Researcher: The target is an HPr family phosphocarrier protein from a Planctomycetota bacterium.

Its sequence: MPVATGSDSLEMNNSNHIPTEPSLVRREVLVKNANGLHLLPCSLIARTVKEFDGTVKLFRGSQSANAKSIMDVIQLGAVCGTELVIEVEGHGASELMDRLEQLFADEFMTDR

The starting nanobody, numbered sequentially along the chain: EVQLVESGGGLVQAGGSLRLSCVASGIIDSDGLMAWYRQPPGNERDWVATIEGSKTKYADSVKGRFTVSRDNAKNTLYLQMNSLEPEDTATYYCWDYEEDIWGQGTLVTVSS

Backbone model:
């Protein structure tokens, strides 16, 4: 009976934890700034997500908006006290979500 | 450096019309997002109208009465204001999203 000699080539494959597929992340946020999502906060959101290679949506209940579109986000009518859900899908979604949560937490401090 | 200069404000009777101009003194994105804001005496600055490319949006309080437009050959943003009411009294400002700059404002006074 022949004895098979296997190759011991290993690959330790990637120890690197970089996702090869898009992730989908959802988080709830609260509009805390007194004037709500008027044009200037919407513009800051749009700048933040501009170069992201994926999708970013904001939901107010059943209404949705493409966060890359300032006009869509304004149309949500999100006043102070409104709860929204952010949905990010793509490579780096978790990191972008963290940045977006920080914008809401900082009440869009555009005049720092 | 790009600067924005509003003009066309003045005193007008209720029911009247006025056209505001905002001239950009530099290179500006002809399809970029620009907006009109107004600040009534003693109050915060309120969003009025937005234009991005061919898309326009209006605050509920001016919808049907005001029209935003632009003439790219003249590097000028316009606000046509019809059926003016005393509550439209304010200093009107234009804003450019890309450069994040404001004009100095033009005063509109609507008398009853």
């Amino acid at each position: 009976m022949p004895v098979a000699t296997g190759s011991d080539s290993l690959e330790m494959n990637n120890s690197n934890h970089i996702p090869t597929e898009p992730s989908l992340v959802r988080r709830e946020v609260l509009v805390k700034n007194a004037n709500g999502l008027h044009l200037l906060p919407c513009s800051l959101i749009a700048r933040t997500v501009k170069e992201f290679d994926g999708t970013v949506k904001l939901f107010r209940g059943s209404q949705s908006a493409n966060a890359k579109s300032i006009m869509d986000v304004i149309q949500l009518g999100a006043v102070c006290g409104t709860e929204l859900v952010i949905e990010v899908e793509g490579h780096g979604a978790s990191e972008l979500m963290d940045r977006l949560e920080q914008l809401f937490a900082d009440e869009f401090m555009t005049d720092r | 450096e790009v600067q924005l200069v509003e003009s066309g404000g003045g005193l007008v009777q209720a029911g009247g019309s006025l056209r505001l101009s905002c001239v950009a003194s530099g290179i500006i994105d002809s399809d970029g997002l620009m907006a009109w804001y107004r600040q009534p005496p003693g109050n915060e600055r309120d969003w009025v109208a937005t234009i991005e490319g061919s898309k326009t949006k209006y605050a509920d309080s001016v919808k049907g009465r005001f029209t935003v437009s632009r003439d790219n050959a003249k590097n000028t943003l316009y606000l046509q204001m019809n059926s003016l009411e005393p509550e439209d009294t304010a200093t009107y400002y234009c804003w450019d999203y890309e450069e994040d700059i404001w004009g100095q404002g033009t005063l509109v006074t609507v008398s009853s």

Modeller: All structures and binding effects here are computed rather than measured.

Researcher: Does the binder bind the target better with K55Y, T56W and K57R, all in CDR2?

Modeller: No, worse, by prediction. Originally, binder K55 and T56 only graze target M71, while K57 rests against target M71 and Q75. The variant has no reliable placement on the target. The added bulk may crowd this loop, but no single substitution can be blamed. The starting design remains the running best.

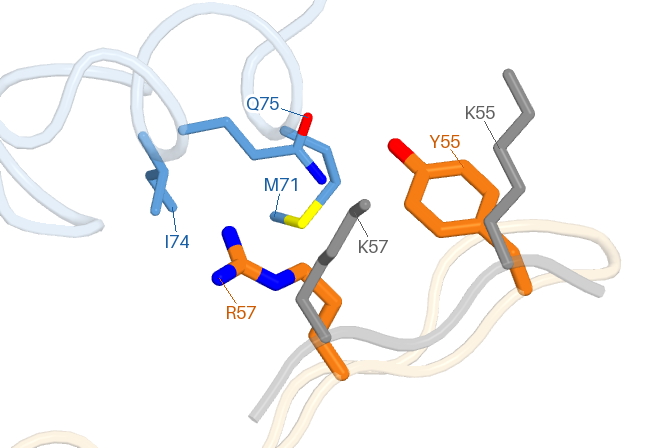
Binder K57R and K55Y near target M71, I74 and Q75, with old side chains in gray, new ones in orange and target residues in blue. Each close-up shows one of several predicted models, with close polar atoms joined by dashes; the description keeps to bonds found in a majority of the models.

Researcher: True or false: with W95L, the binder no longer binds the target as well as the running best.

Modeller: True, it is predicted to bind less well. The tryptophan, in CDR3, lies against target L39 and L40. Leucine keeps the hydrophobic character but gives no dependable pose, perhaps because its short, branched side chain fits that pair poorly. W95 stays.

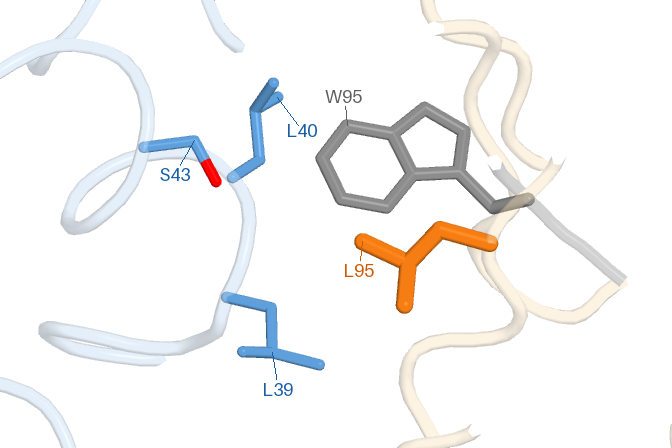
Binder W95L beside target L39, L40 and S43.

Researcher: If Y97F were the only difference from the running best, would binding remain the same?

Modeller: No, it is expected to decrease. In CDR3, Y97 contacts target S43, R47 and I70, and has a backbone hydrogen bond to R47. Phenylalanine lacks only the hydroxyl, yet its placement is uncertain. This partly polar patch may prefer a polar tip, although no hydrogen bond from that hydroxyl is modelled.

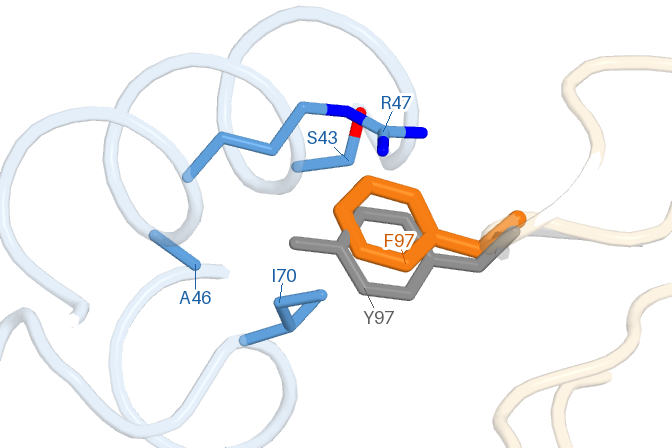
Binder Y97F laid onto the earlier design's pose, with target S43, A46, R47 and I70.

Researcher: How's binding affected by Y97D?

Modeller: Negatively, in the prediction. A negative charge might seem to suit target R47, but no convincing complex emerges. Aspartate is much shorter than tyrosine, so it may give up the contacts with target S43 and I70 without reaching the arginine. Y97 is kept.

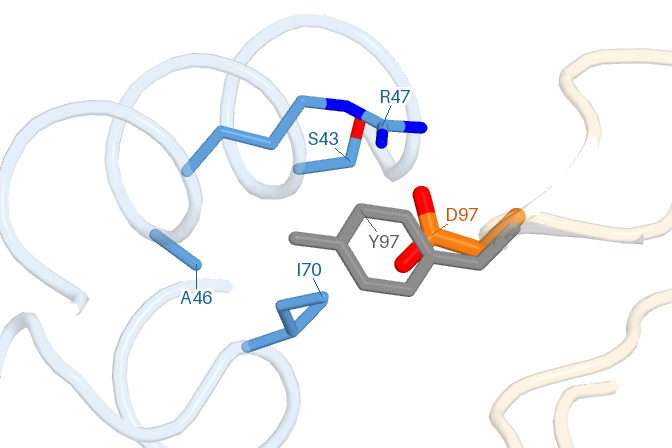
Binder Y97D overlaid on the earlier pose, near target S43, A46, R47 and I70.

Researcher: Does combining L33F, T56L and W95Q cost us anything in binding to the target?

Modeller: Yes, some predicted binding is lost. Binder L33, in CDR1, touches target L39 and I70, W95 covers target L39 and L40, and T56 just brushes target M71. The variant's position is unresolved. A bulky ring at 33 or a polar amide at 95 could disturb the hydrophobic contacts, but their effects can't be separated. None is kept.

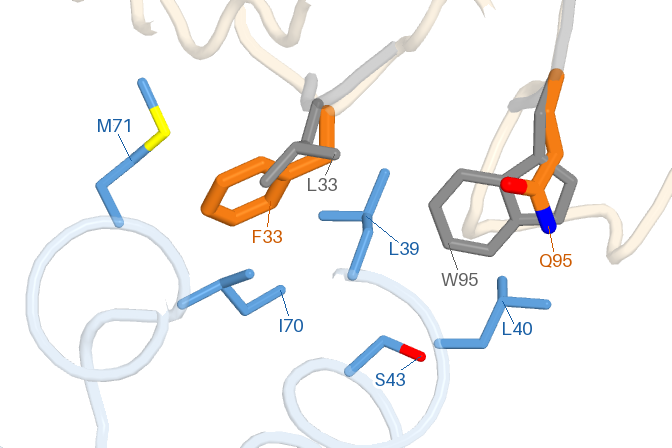
Binder W95Q and L33F laid onto the earlier pose, with target L39, L40, S43, I70 and M71.

Researcher: Might you tell me whether L33D makes this a weaker binder?

Modeller: Yes, a weaker one, as modelled, with no trustworthy pose. Leucine meets target L39 and I70 with a hydrocarbon surface. Aspartate would bring a charge that neither can pair with, and stripping water from it is probably costly. L33 stays.

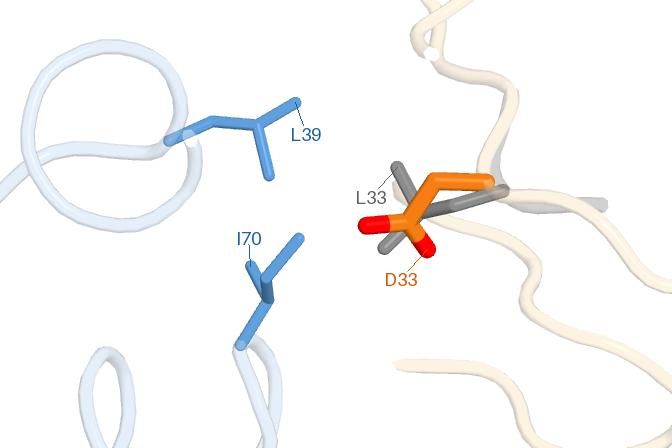
Binder L33D superimposed on the earlier pose, beside target L39 and I70.

Researcher: Does the binder bind the target better with E52L?

Modeller: No, the prediction is worse. E52, in CDR2, hardly reaches target M71. Leucine looks a natural partner for methionine, but the variant finds no clear binding position. So faint an original contact doesn't explain the loss, and the glutamate is retained.

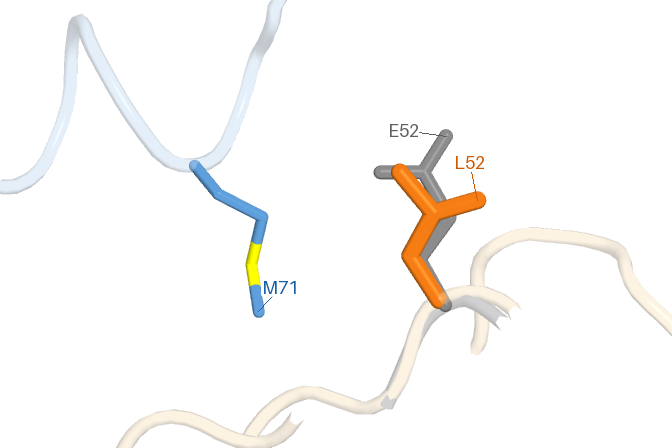
Binder E52L laid onto the earlier pose, near target M71.

Researcher: True or false: T56P leaves the binder binding less well than the running best.

Modeller: True, computed binding falls, and the pose is unreliable. Threonine only skims target M71, so there is little direct contact to lose. Proline restricts the backbone and removes its amide hydrogen, which may distort CDR2. The starting design is still the running best.

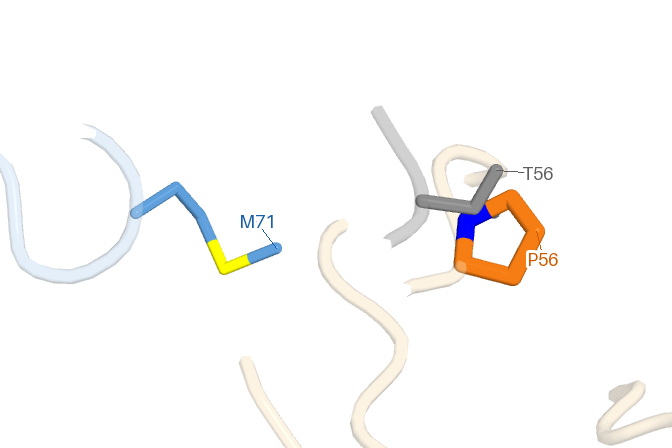
Binder T56P near target M71.

Researcher: If D100W were the only difference, would binding remain the same?

Modeller: No, it is predicted to increase. The aspartate, in CDR3, scarcely meets target R47, whereas tryptophan lies against target S43, L44 and R47. A broad ring can cover a helix surface and an arginine's long side chain, which plausibly outweighs the accompanying loss of binder Y97's backbone hydrogen bond to R47. This becomes the running best.

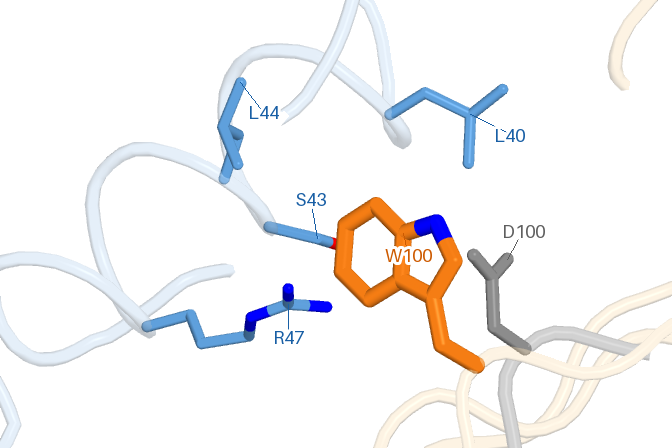
Binder D100W with target L40, S43, L44 and R47.

Researcher: How's binding affected by E52Q on top of that?

Modeller: Negatively, with a large predicted drop and no settled pose. Glutamine has nearly the same shape as glutamate but no charge. Since leucine also fares worse, the charge may matter, though E52's marginal contact with target M71 doesn't show why. The substitution is dropped.

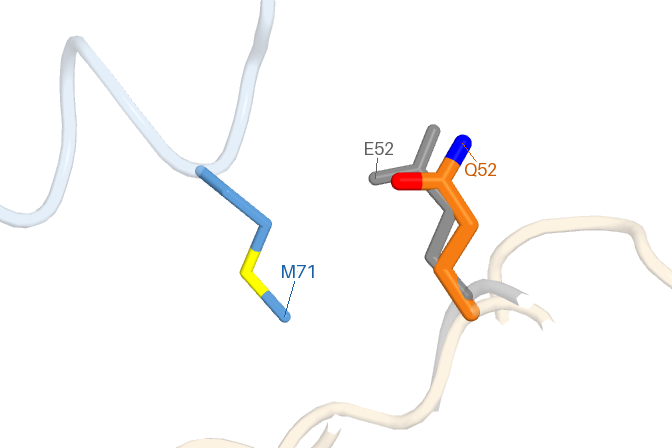
Binder E52Q beside target M71.

Researcher: Does K55R cost us anything in binding?

Modeller: No, it gains predicted binding. Lysine only grazes target M71, while arginine settles against it. The positive charge is preserved, and the flat guanidinium group probably offers the methionine more surface. K55R joins D100W in the running best.

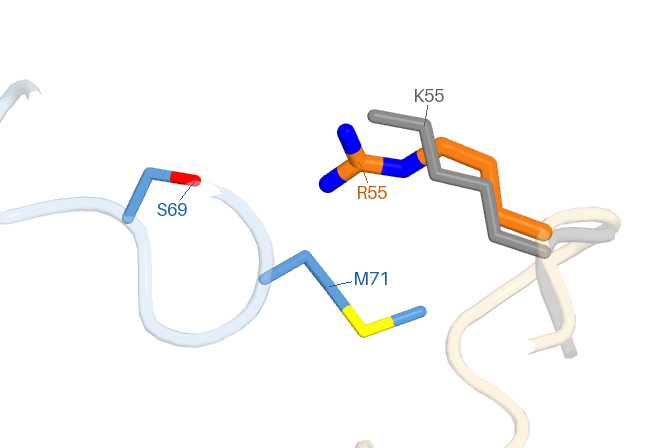
Binder K55R with target S69 and M71.

Researcher: I was wondering whether R55P makes it a weaker binder.

Modeller: Yes, much weaker in the prediction, and no credible placement remains. Proline removes the long side chain that reaches target M71 and constrains the CDR2 backbone. Either could account for the decline, so R55 stays.

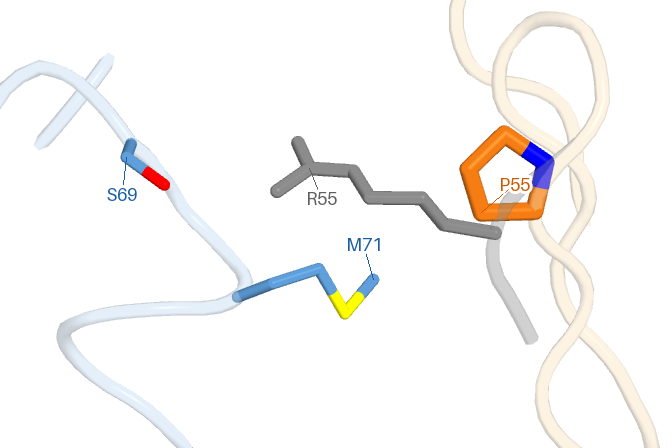
Binder R55P near target S69 and M71.

Researcher: Does the binder bind the target better with L33V, K57A and Y97E together?

Modeller: Yes, far better, by prediction. V33 keeps leucine's contacts with target L39 and I70. A57 trades lysine's contact with target M71 for light touches on M71, I74 and Q75. E97 still meets target S43 and I70, adds a hydrogen bond to S43 and a salt bridge with R47, and restores the backbone hydrogen bond to R47. In the binder's framework, Y37 and W47 gain contact with target H38, and W47 with I74.

Glutamate is one carbon longer than aspartate, which may let it reach partners that Y97D could not. Still, the background differs and these substitutions arrive together, so none gets individual credit. All three enter the running best.

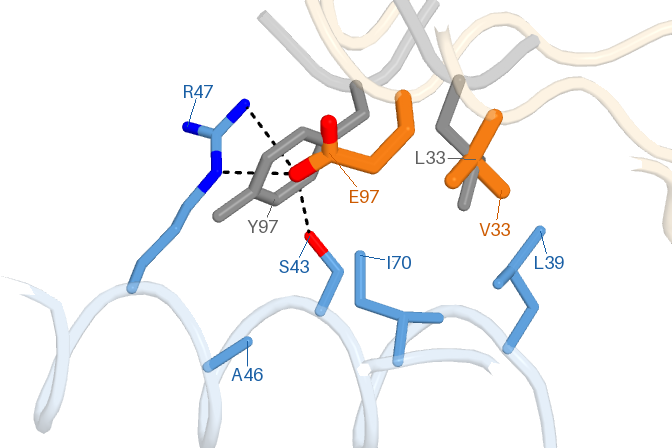
Binder Y97E and L33V with target L39, S43, A46, R47 and I70.

Researcher: True or false: with W95M, the binder no longer binds as well as the running best.

Modeller: False; it is predicted to bind better now. Tryptophan touches target L39 and L40, methionine only L40. Meanwhile binder T50 shifts from target L39 to I74, and binder W100 loses target L44. Fewer contacts don't readily explain a gain. A flexible, unbranched hydrophobic chain may let the surfaces settle together in a way leucine did not, though that earlier step had a different background. W95M is carried forward.

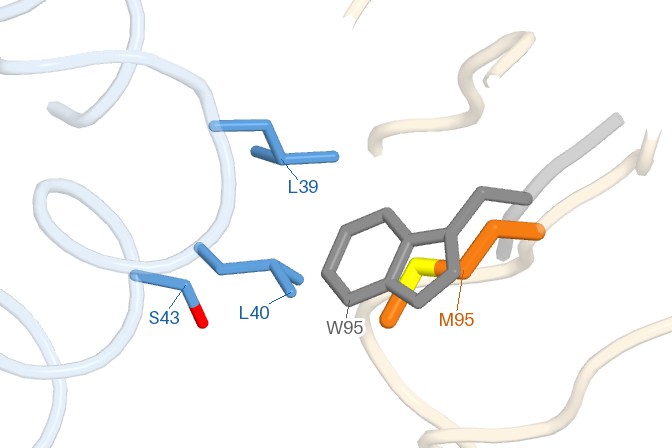
Binder W95M beside target L39, L40 and S43.

Researcher: If T50V were the only difference from the running best, would binding remain the same?

Modeller: No, it is expected to decrease sharply. Swapping a hydroxyl for a methyl moves this CDR2 residue from target I74 to L39 and M71. Binder D46 gains a hydrogen bond to target H38, and binder W47 gains contact with target L39. But binder V33 loses L39, and binder Y37 loses both its hydrogen bond and its packing with H38. Those losses seem to outweigh the gains, so T50 stays.

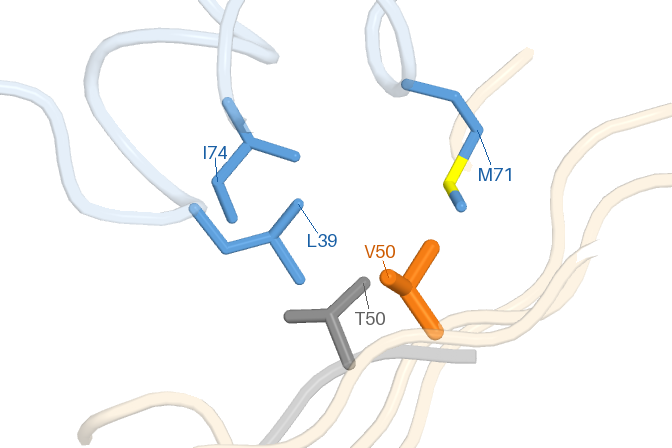
Binder T50V with target L39, M71 and I74.

Researcher: How's binding affected by W100L?

Modeller: Very negatively, as computed. In the running best, W100 spans target L40, S43, R47 and R112. With leucine, the complex can't be modelled reliably. Both leucine and the original aspartate trail tryptophan, suggesting that this site needs a broad ring and that hydrophobicity alone falls short. W100 is kept.

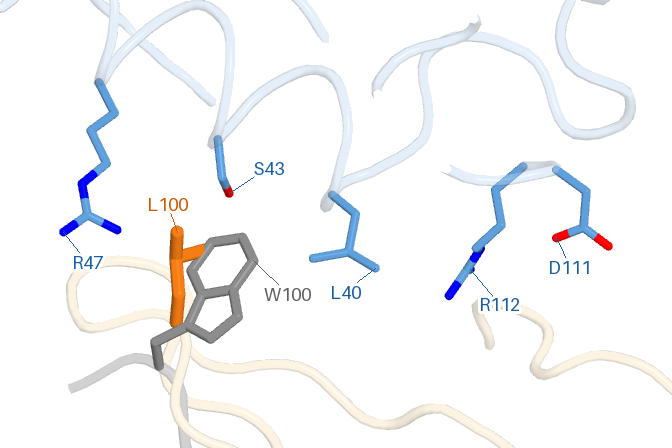
Binder W100L with target L40, S43, R47, D111 and R112.

Researcher: Does E52L cost us anything in this newer background?

Modeller: Yes, a great deal of predicted binding is lost. E52 now sits against target M71, yet leucine again leaves the pose in doubt. That contact alone doesn't explain the preference; the carboxylate may help organize CDR2 or keep its edge solvated. E52 stays.

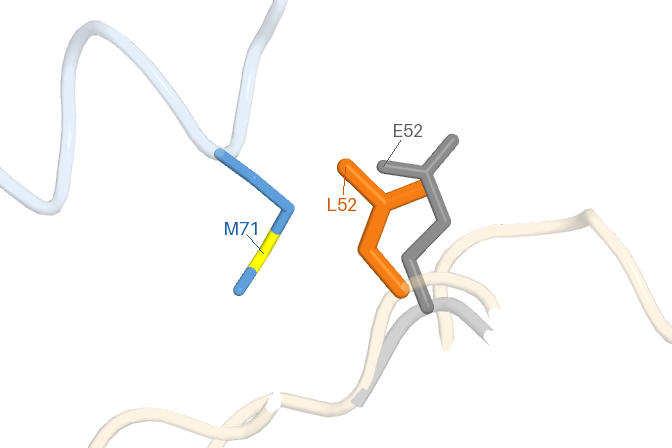
Binder E52L overlaid on the earlier design's pose, beside target M71.

Researcher: Could you tell me whether E98Y makes this a weaker binder?

Modeller: Yes, a far weaker one is predicted, with no dependable pose. E98, in CDR3, has a backbone hydrogen bond to target R47, which tyrosine could in principle keep. The cause is therefore unclear, though removing a negative charge near that arginine, or adding bulk, might unsettle the loop. The glutamate is retained.

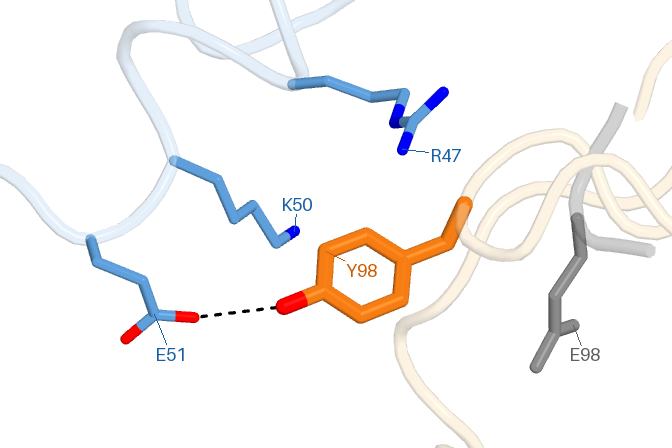
Binder E98Y near target R47, K50 and E51.

Researcher: Does the binder bind the target better with V33F?

Modeller: No, much worse, in the prediction. Valine rests against target L39, while the phenylalanine variant has no convincing placement. With leucine and valine both accommodated here, the ring is probably too large. V33 stays.

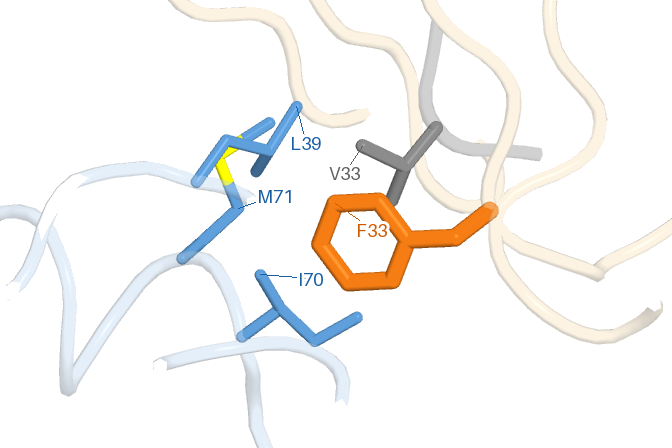
Binder V33F with target L39, I70 and M71.

Researcher: Which design is best overall?

Modeller: The one carrying L33V, K55R, K57A, W95M, Y97E and D100W. It is predicted to bind far better than the start, and its interface is modelled with confidence.

Its sequence: EVQLVESGGGLVQAGGSLRLSCVASGIIDSDGVMAWYRQPPGNERDWVATIEGSRTAYADSVKGRFTVSRDNAKNTLYLQMNSLEPEDTATYYCMDEEEWIWGQGTLVTVSS

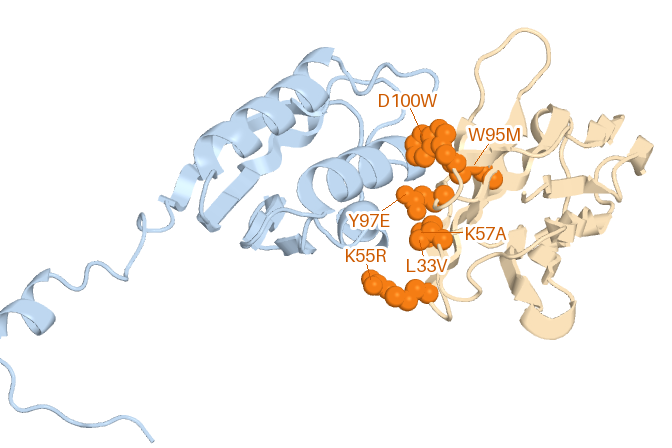
The whole final complex, with the target in pale blue, the binder in pale orange and side chains that differ from the start as orange spheres.

Researcher: What does this target want from a binder?

Modeller: The predictions favor well-fitted hydrophobic contacts bordered by polar partners. Target L39 and L40 take a compact aliphatic residue at binder position 33 and a flexible methionine at 95, supported by framework Y37 and W102. Binder Y37 also hydrogen bonds to target H38 and the L40 backbone, while binder W47 covers target H38 and I74.

Around target S43 and R47, they favor a broad tryptophan at 100 and a design with glutamate at 97, long enough to pair with both. Binder E98 adds a backbone hydrogen bond to R47.

Along target M71 to Q75, they favor threonine at 50 against I74, glutamate at 52 against M71, and arginine at 55, which meets M71 and forms a salt bridge with D72. Binder T56 adds a backbone hydrogen bond to Q75.

They disfavor a ring or a negative charge at 33, proline at 55 or 56, leucine at 95 or 100, phenylalanine or aspartate at 97, and tyrosine at 98. Even the conservative-looking T50V and E52Q bring large predicted losses, so a similar shape is no guarantee of a similar fit.